Designing a nanobody against a Streptomyces IPT/TIG domain-containing protein

Target, an IPT/TIG domain-containing protein from Streptomyces: MTFTLTGTNLAQATAVLVGATPAGFTVVSDSHIVVDAPPGTAGPLDVTVTTPGGISSPKTYNRVAAPGI

Starting nanobody, numbered sequentially along its chain: QVQLVESGGGSVQAGGSLRLSCAASGSTSSINVMGWFRQAPGKEREGVAALLPRIGRTYYANSVKGRFTVSLDNAKNTVYLQMNSLKPEDTALYYCAAVLRIRGRNGRGSSYTYWGQGTQVTVSA

Predicted starting complex, target first:
Amino acid sequence: MTFTLTGTNLAQATAVLVGATPAGFTVVSDSHIVVDAPPGTAGPLDVTVTTPGGISSPKTYNRVAAPGI
Amino acid sequence: QVQLVESGGGSVQAGGSLRLSCAASGSTSSINVMGWFRQAPGKEREGVAALLPRIGRTYYANSVKGRFTVSLDNAKNTVYLQMNSLKPEDTALYYCAAVLRIRGRNGRGSSYTYWGQGTQVTVSA
């Protein structure tokens, strides 16, 4: 599944994790990242972004139960 | 540009322990995340554990928290997965993965993931 993260200081992102899973991602701008999360169980997942400046606080997203679920 | 070689798989009885190794070679200084995934027959591949080499932060799937530990030997560019208190449900092909950020010519960038060949872990009752 794909979704967009919005935030600040994202241009230098080096990693995005969905729970314990490294996710594919594309940096669109300093404020937007598109995340390609692998399929998994529906429910809340904490998403974090890592930059040279540190790791973001987790933000909870709800994975919906289709199509890859 | 990055090659990953897993080792350490095998067969153990429930309650046993194994340590998996993943040696990285090539352009390893640009690796942002080292992770372990597993896939059992008939199931989707799932993330098990991840480590951010530059920060040392670790992440675990809820199903393995308290039993599995991921660690890094920077000198050998090798990540380990210590698996304790193994259960039959842990039986799977375990893959090491390395995630890098590749920046494109247009000022944007995408991640790229290198995968190992996998190492089998079998836990019998």
């Amino acid at each position: 599944m794909t979704f967009t993260l919005t935030g600040t200081n994202l241009a230098q992102a080096t990693a995005v994790l969905v729970g314990a899973t490294p996710a594919g991602f594309t940096v669109v701008s300093d404020s937007h990242i598109v995340v390609d999360a692998p399929p998994g169980t529906a429910g809340p997942l904490d998403v974090t972004v890592t930059t040279p400046g540190g790791i973001s606080s987790p933000k909870t997203y709800n994975r919906v139960a289709a199509p890859g679920i | 540009q990055v090659q990953l070689v897993e080792s350490g798989g095998g067969s153990v009885q429930a309650g046993g322990s194994l340590r998996l190794s993943c040696a990285a070679s090539g352009s390893t200084s640009s690796i942002n995340v080292m992770g372990w995934f597993r896939q059992a027959p008939g199931k989707e591949r799932e993330g098990v554990a991840a480590l951010l080499p530059r920060i040392g932060r670790t992440y675990y799937a809820n199903s393995v928290k308290g039993r599995f530990t991921v660690s890094l030997d920077n000198a050998k560019n090798t990540v380990y997965l210590q698996m304790n208190s193994l259960k039959p449900e842990d039986t799977a092909l375990y893959y090491c993965a390395a995630v890098l950020r590749i920046r494109g010519r247009n000022g944007r960038g995408s991640s790229y993931t290198y995968w190992g060949q996998g190492t089998q872990v079998t836990v019998s009752a």

All structures and effects on binding described here are computed, and none has been tested by experiment.

The first variant combines the binder edits R57→W in CDR2 with V99→W and S110→V in CDR3. The starting design has no reliable pose, so the old residues have no known contacts. Do these edits undermine predicted binding?

Result: Yes, they do. The variant also lacks a dependable pose, so contacts cannot explain the decline, and the starting design stays.

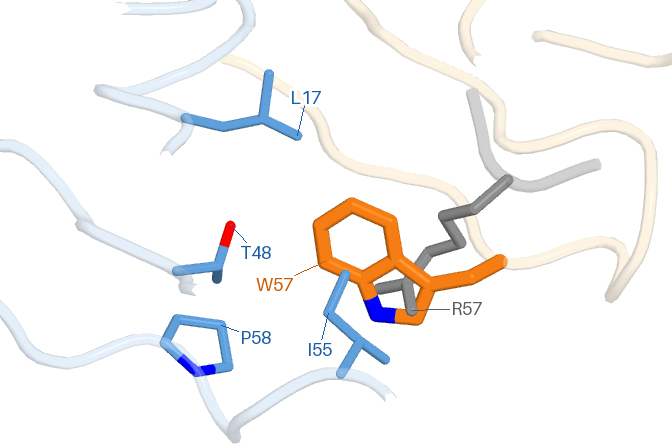
R57→W near target L17, T48, I55 and P58, with the old side chain gray, the new one orange and target residues blue. Each close-up shows one of several predicted models, with close polar atoms joined by dashes; the discussion ignores those that don't recur across predictions.

N32→R puts a long, positively charged side chain in CDR1, where the asparagine has no established contacts. Is this variant predicted to bind more tightly or more loosely than the starting design?

Result: More loosely. Its placement on the target remains uncertain, leaving no structural explanation, and N32 is kept.

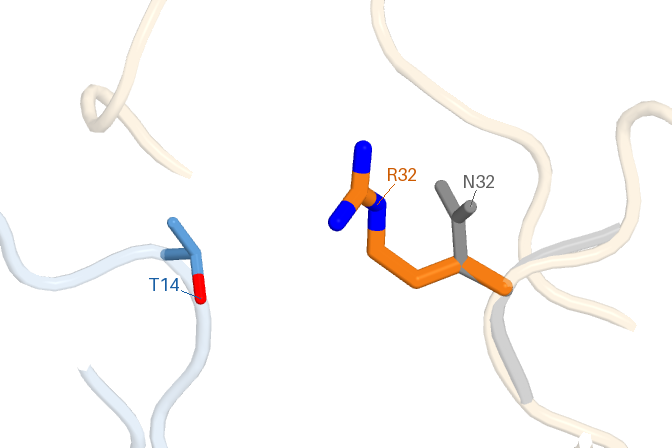
N32→R near target T14, with the old binder laid onto the new pose.

G35→S in CDR1, I55→P in CDR2 and S110→Q in CDR3 are made together, again at positions without known contacts. Are they harmful or helpful in the model?

Result: Very helpful, apparently. A credible pose emerges, with binder S35 against target P22, binder P55 against target I55 and binder Q110 against target T26. Replacing glycine and introducing proline may both limit flexibility, but no single edit can be credited. This becomes the best design so far.

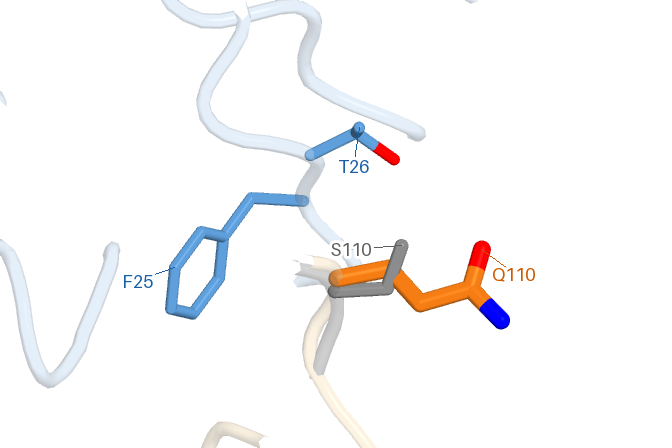
S110→Q beside target F25 and T26.

P53→V changes a CDR2 residue that makes no consistent contact with the target. Would this variant be expected to bind better or worse than the best design so far?

Result: Better. V53 has no lasting contact either, but its binder neighbor L52 now rests against target L17. Removing proline's backbone constraint may let the loop bring these two leucines together. V53 is carried forward.

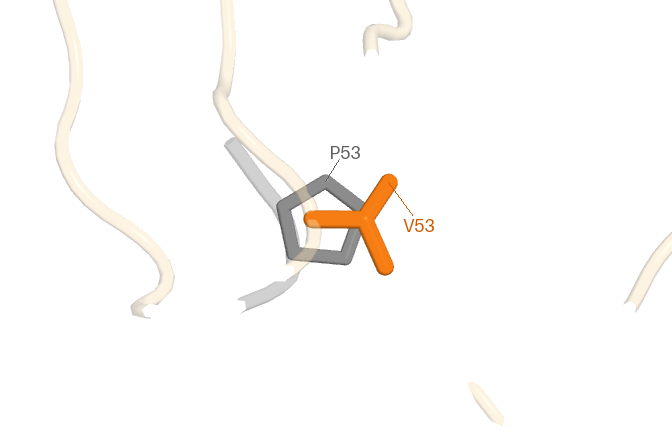
P53→V, with no target residue close enough to be drawn.

Y59→V shrinks a CDR2 residue that lies against target L17 and A20. Claim: this variant and the best design so far are predicted to bind about equally. True or false?

Result: False; the variant is predicted to bind worse. Valine reaches the same target residues, but probably covers this nonpolar patch less fully than a broad, flat ring. Y59 stays.

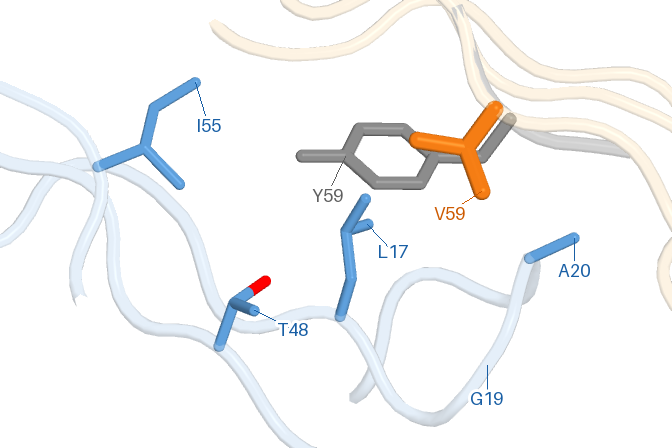
Y59→V near target L17, G19, A20, T48 and I55.

L52→F puts an aromatic ring in CDR2, where the leucine touches target L17 and I55. Would adopting this variant improve predicted binding?

Result: No, it is a large setback. The model can no longer place the binder with confidence. Both side chains are hydrophobic, so the likely trouble is the ring's size and rigid shape. L52 is retained.

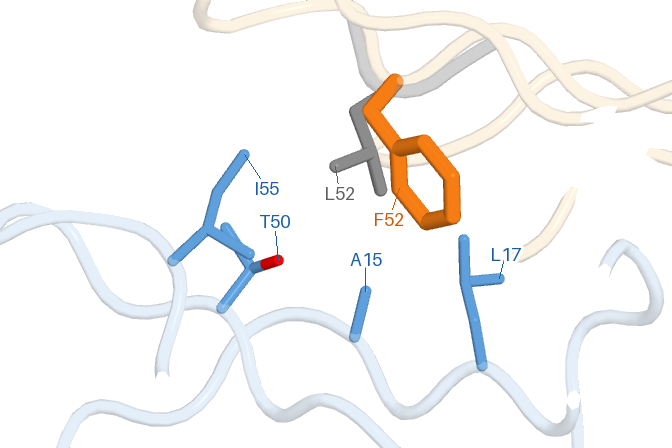
L52→F near target A15, L17, T50 and I55, with the variant laid onto the earlier design's pose.

S111→P alters a CDR3 serine that touches target F25 and hydrogen-bonds to its backbone through both main chain and side chain. Does this edit undermine the modeled interaction?

Result: Yes, severely. No reliable pose remains. Proline has neither a backbone NH nor a hydroxyl, so it probably cannot reproduce serine's bonds to the target strand. S111 stays.

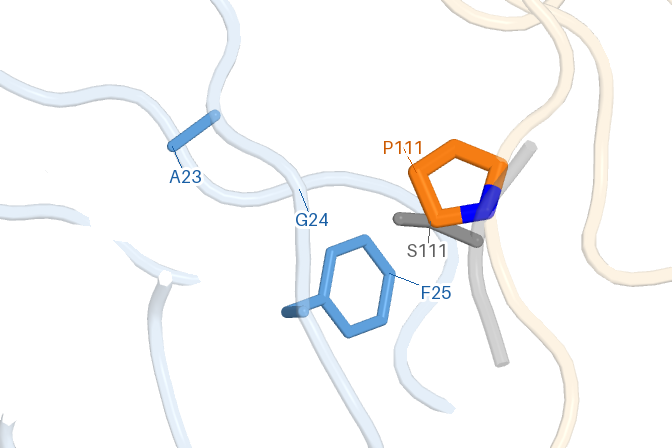
S111→P beside target A23, G24 and F25.

G109→Y adds a large side chain to CDR3, where the glycine forms a backbone-to-backbone hydrogen bond with target V27. Is the predicted binding tighter or looser?

Result: Much tighter. Y109 keeps the bond and also packs against V27. Binder R101 gives up its contacts with target V27 and the A11 backbone and meets T14, while binder Q110 regains contact with target T26. The ring probably buries nonpolar surface that glycine cannot cover. This is now the best design so far.

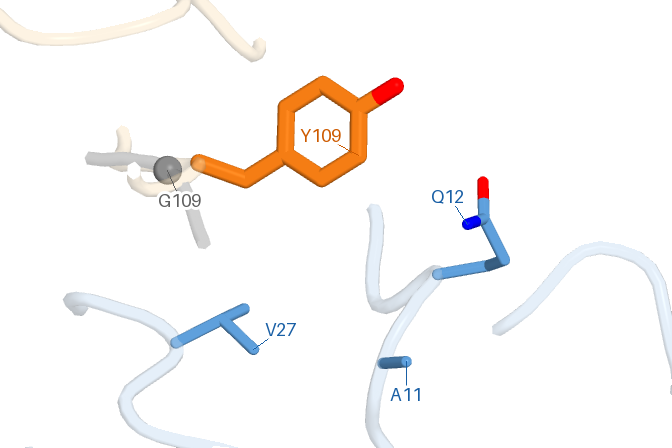
G109→Y near target A11, Q12 and V27.

The next variant combines N32→I and S35→G in CDR1 with R101→K in CDR3. Binder N32 touches target T14 and hydrogen-bonds to its backbone, and S35 touches target P22. R101 also touches T14 and bonds to the backbone of target Q12 and A13. Is the combination predicted to be harmful or helpful?

Result: Very harmful, apparently, and the pose becomes uncertain. Isoleucine's side chain cannot hydrogen-bond, glycine offers little to pack with, and lysine lacks arginine's spread of donors. Any of these could matter, and none of the edits is kept.

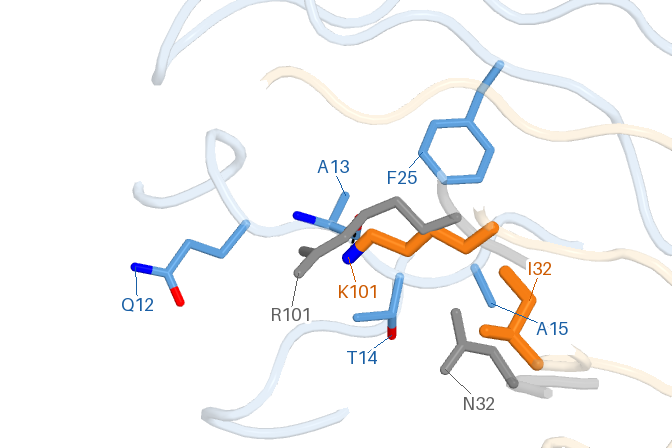
R101→K and N32→I near target Q12, A13, T14, A15 and F25.

R108→W replaces a CDR3 arginine lying against target T26 and V28. Should we expect better or worse binding than from the best design so far?

Result: Worse. Tryptophan touches target A11, V27 and S29 instead, and binder Y109 loses its packing on V27. The two neighboring aromatic residues may compete for the same surface. R108 remains.

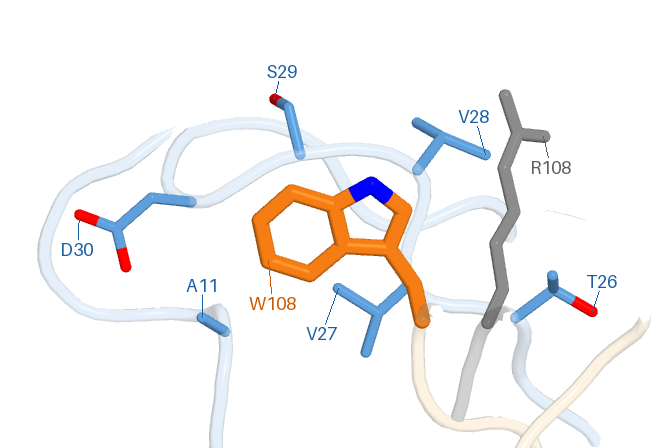
R108→W near target A11, T26, V27, V28, S29 and D30.

Q110→T shortens a polar CDR3 residue that rests on target T26. Claim: the variant's predicted binding about equals that of the best design so far. True or false?

Result: True, about equal. T110 still touches T26 and adds hydrogen bonds to it and to the backbone of target F25. Those bonds may merely replace ones otherwise made with water. Q110 is kept.

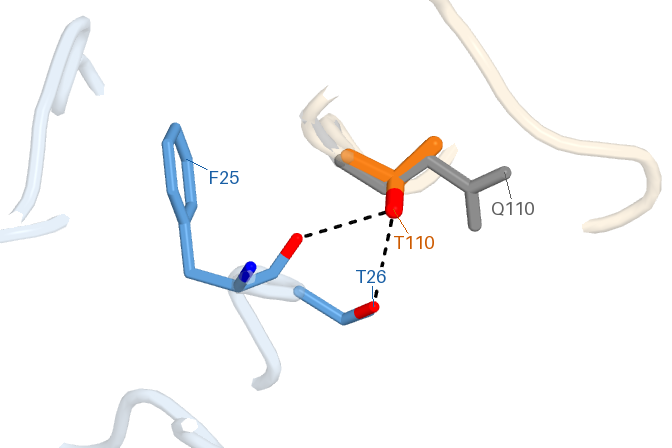
Q110→T beside target F25 and T26.

Y59→L tries a larger aliphatic residue than valine at the CDR2 position covering target L17 and A20. Would switching to this variant improve predicted binding?

Result: No, it is a major setback. Leucine touches both residues, but binder V33 loses contact with target P22. Taken with the valine variant, this suggests that hydrophobicity alone is insufficient and that tyrosine's shape helps seat the binder. Y59 stays.

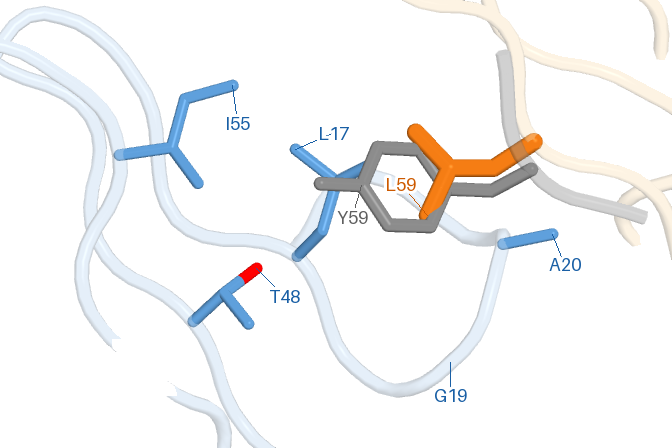
Y59→L near target L17, G19, A20, T48 and I55.

V33→Y enlarges a CDR1 residue that sits against target P22. Does this undermine the predicted binding of the best design so far?

Result: Yes, greatly. The binder no longer has a trustworthy pose. Aromatic rings often stack well on proline, but this site probably has too little room for one. V33 is retained.

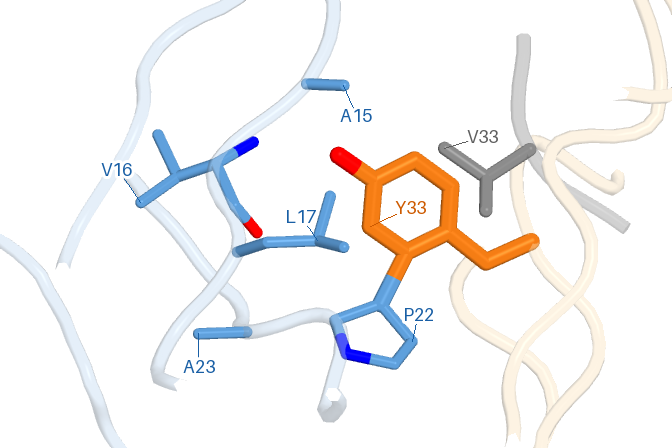
V33→Y near target A15, V16, L17, P22 and A23.

A50→F and P55→F in CDR2 come together with Q110→Y in CDR3. The old binder residues touch target L17, I55 and T26, respectively. Is this variant predicted to hold the target more tightly or more loosely?

Result: Far more loosely, with no convincing pose. The added rings may crowd the interface, though their separate effects are unknown. All three edits are dropped.

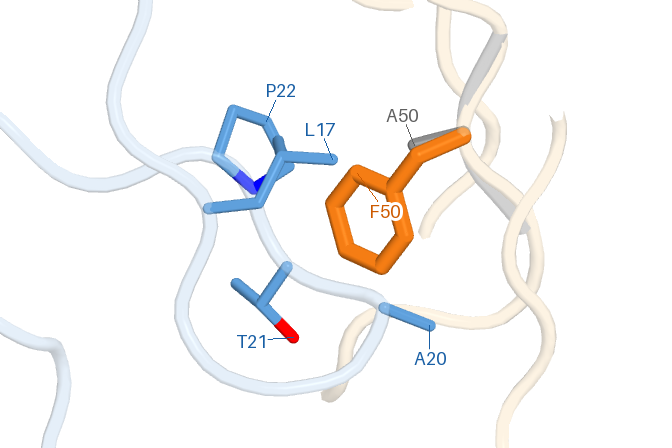
A50→F near target L17, A20, T21 and P22, with the variant laid onto the earlier design's pose.

S35→N slightly enlarges the polar CDR1 residue that meets target P22. Is the edit harmful or helpful to predicted binding?

Result: Very harmful, apparently. The model loses its well-defined pose. An amide may be too bulky here, or costly to bury beside a proline ring that offers it no hydrogen bond. S35 stays.

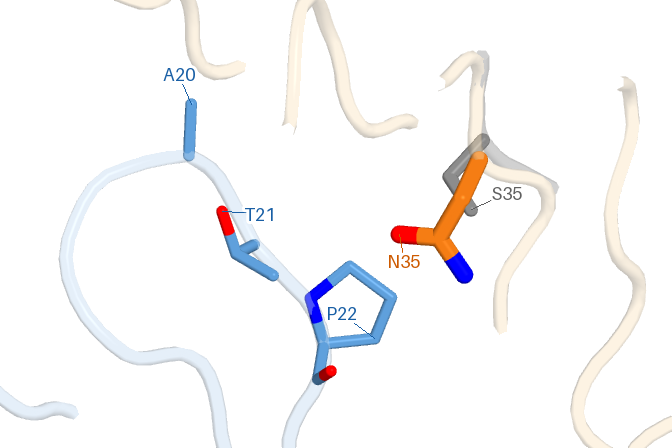
S35→N near target A20, T21 and P22, with the variant laid onto the earlier design's pose.

L52→Y places a hydroxyl-bearing ring at the CDR2 position that contacts target L17 and I55. Would the variant be predicted to bind better or worse?

Result: Far worse. As with phenylalanine, no dependable pose is found, which supports the inference that this spot suits leucine's shape better than an aromatic ring. L52 is kept.

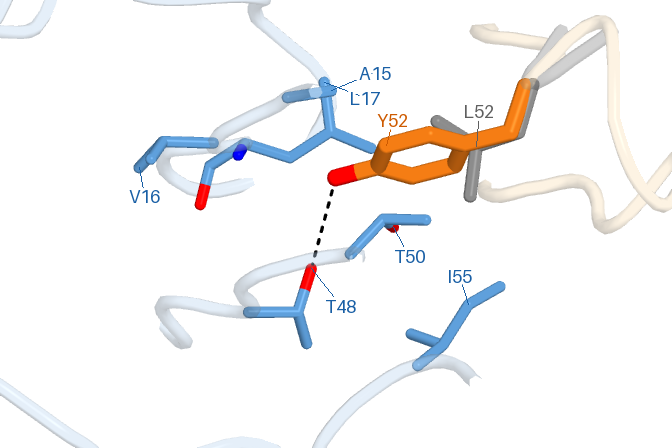
L52→Y near target A15, V16, L17, T48, T50 and I55.

Y109→F removes the hydroxyl from the CDR3 residue that packs against target V27 and pairs with its backbone. Claim: predicted binding stays about the same. True or false?

Result: True. F109 preserves both the backbone hydrogen bond and the packing, so the earlier gain over glycine probably owes little to the hydroxyl. The best design so far keeps Y109.

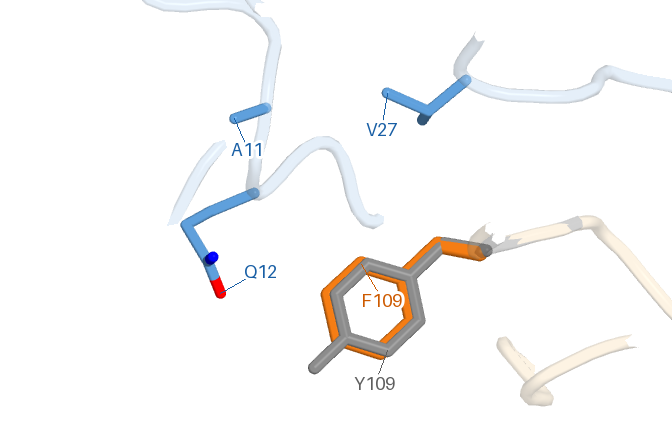
Y109→F near target A11, Q12 and V27.

S111→L puts a hydrophobic side chain in place of the CDR3 serine that touches and hydrogen-bonds to target F25. Would taking up this variant improve modeled binding?

Result: No, it is a large step back. Leucine still touches F25, but the hydrogen bonds disappear. Binder N32 also stops packing on target T14, and binder R101 loses its bonds to target Q12 and A13. The extra bulk may push CDR3 off the strand and disturb nearby contacts. S111 remains.

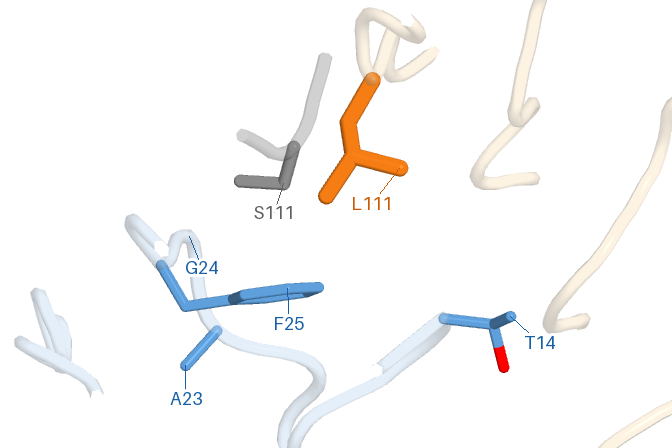
S111→L near target T14, A23, G24 and F25.

S35→M in CDR1 is combined with V99→L and R101→K in CDR3. Binder S35 and V99 both touch target P22, while R101 touches target T14 and bonds to the backbone of Q12 and A13. Do these edits undermine predicted binding?

Result: Yes, badly, and the pose is no longer reliable. Crowding around P22 and the loss of arginine's hydrogen bonds are both plausible causes, but this variant cannot separate them. None of the edits is carried forward.

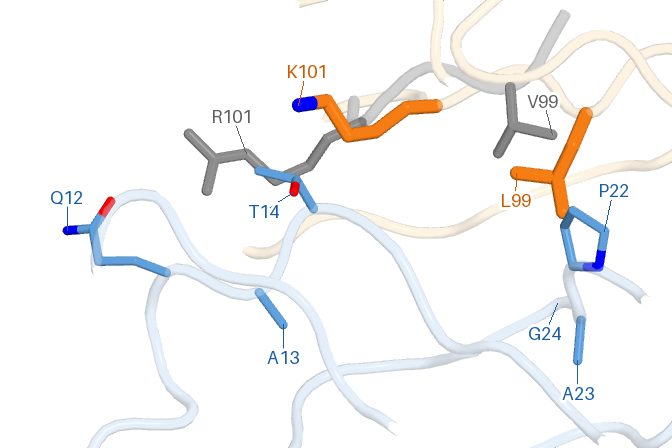
R101→K and V99→L near target Q12, A13, T14, P22, A23 and G24.

The best design overall carries G35→S, P53→V, I55→P, G109→Y and S110→Q. It has a confidently modeled interface and is predicted to bind far better than the starting nanobody.

Final design: QVQLVESGGGSVQAGGSLRLSCAASGSTSSINVMSWFRQAPGKEREGVAALLVRPGRTYYANSVKGRFTVSLDNAKNTVYLQMNSLKPEDTALYYCAAVLRIRGRNGRYQSYTYWGQGTQVTVSA

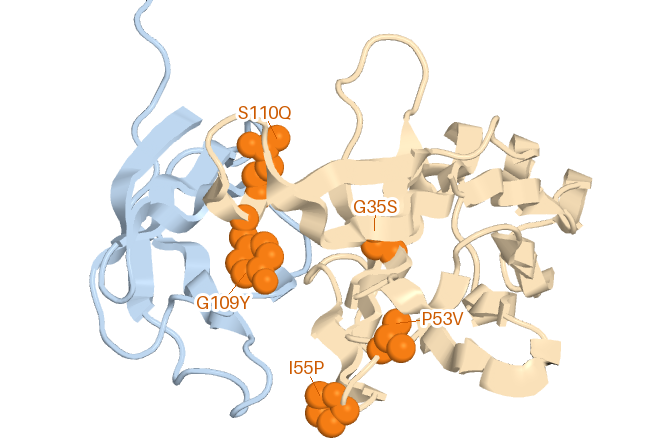
The whole final complex, with the target pale blue, the binder pale orange and the side chains that differ from the start as orange spheres.

The predictions favor a CDR3 that pairs with the target strand from F25 to V28. Binder position 111 suits serine, which bonds to the F25 backbone, and position 109 suits tyrosine or phenylalanine over V27. Position 110 accepts glutamine or threonine against T26, and arginine is preferred to tryptophan at 108. Nearby, binder N32 and R101 bond to the target backbone from Q12 to T14, although the individual value of those bonds is not isolated.

Around target P22, the predictions favor compact binder residues: V33, S35 and, with less direct evidence, V99. Framework F37 adds contact with target T21 and P22, and E44 touches P39, but neither was varied. The nonpolar patch of target L17, A20 and I55 is best served by leucine at binder 52 and tyrosine at 59, accompanied by A50, P55 and R57. Valine is favored over proline at 53, probably through its effect on the loop.

The predictions argue against aromatic rings at binder 33 and 52, asparagine at 35, valine or leucine at 59, and proline or leucine at 111. Added bulk is favored at 109, where it covers target surface while leaving the backbone pairing intact.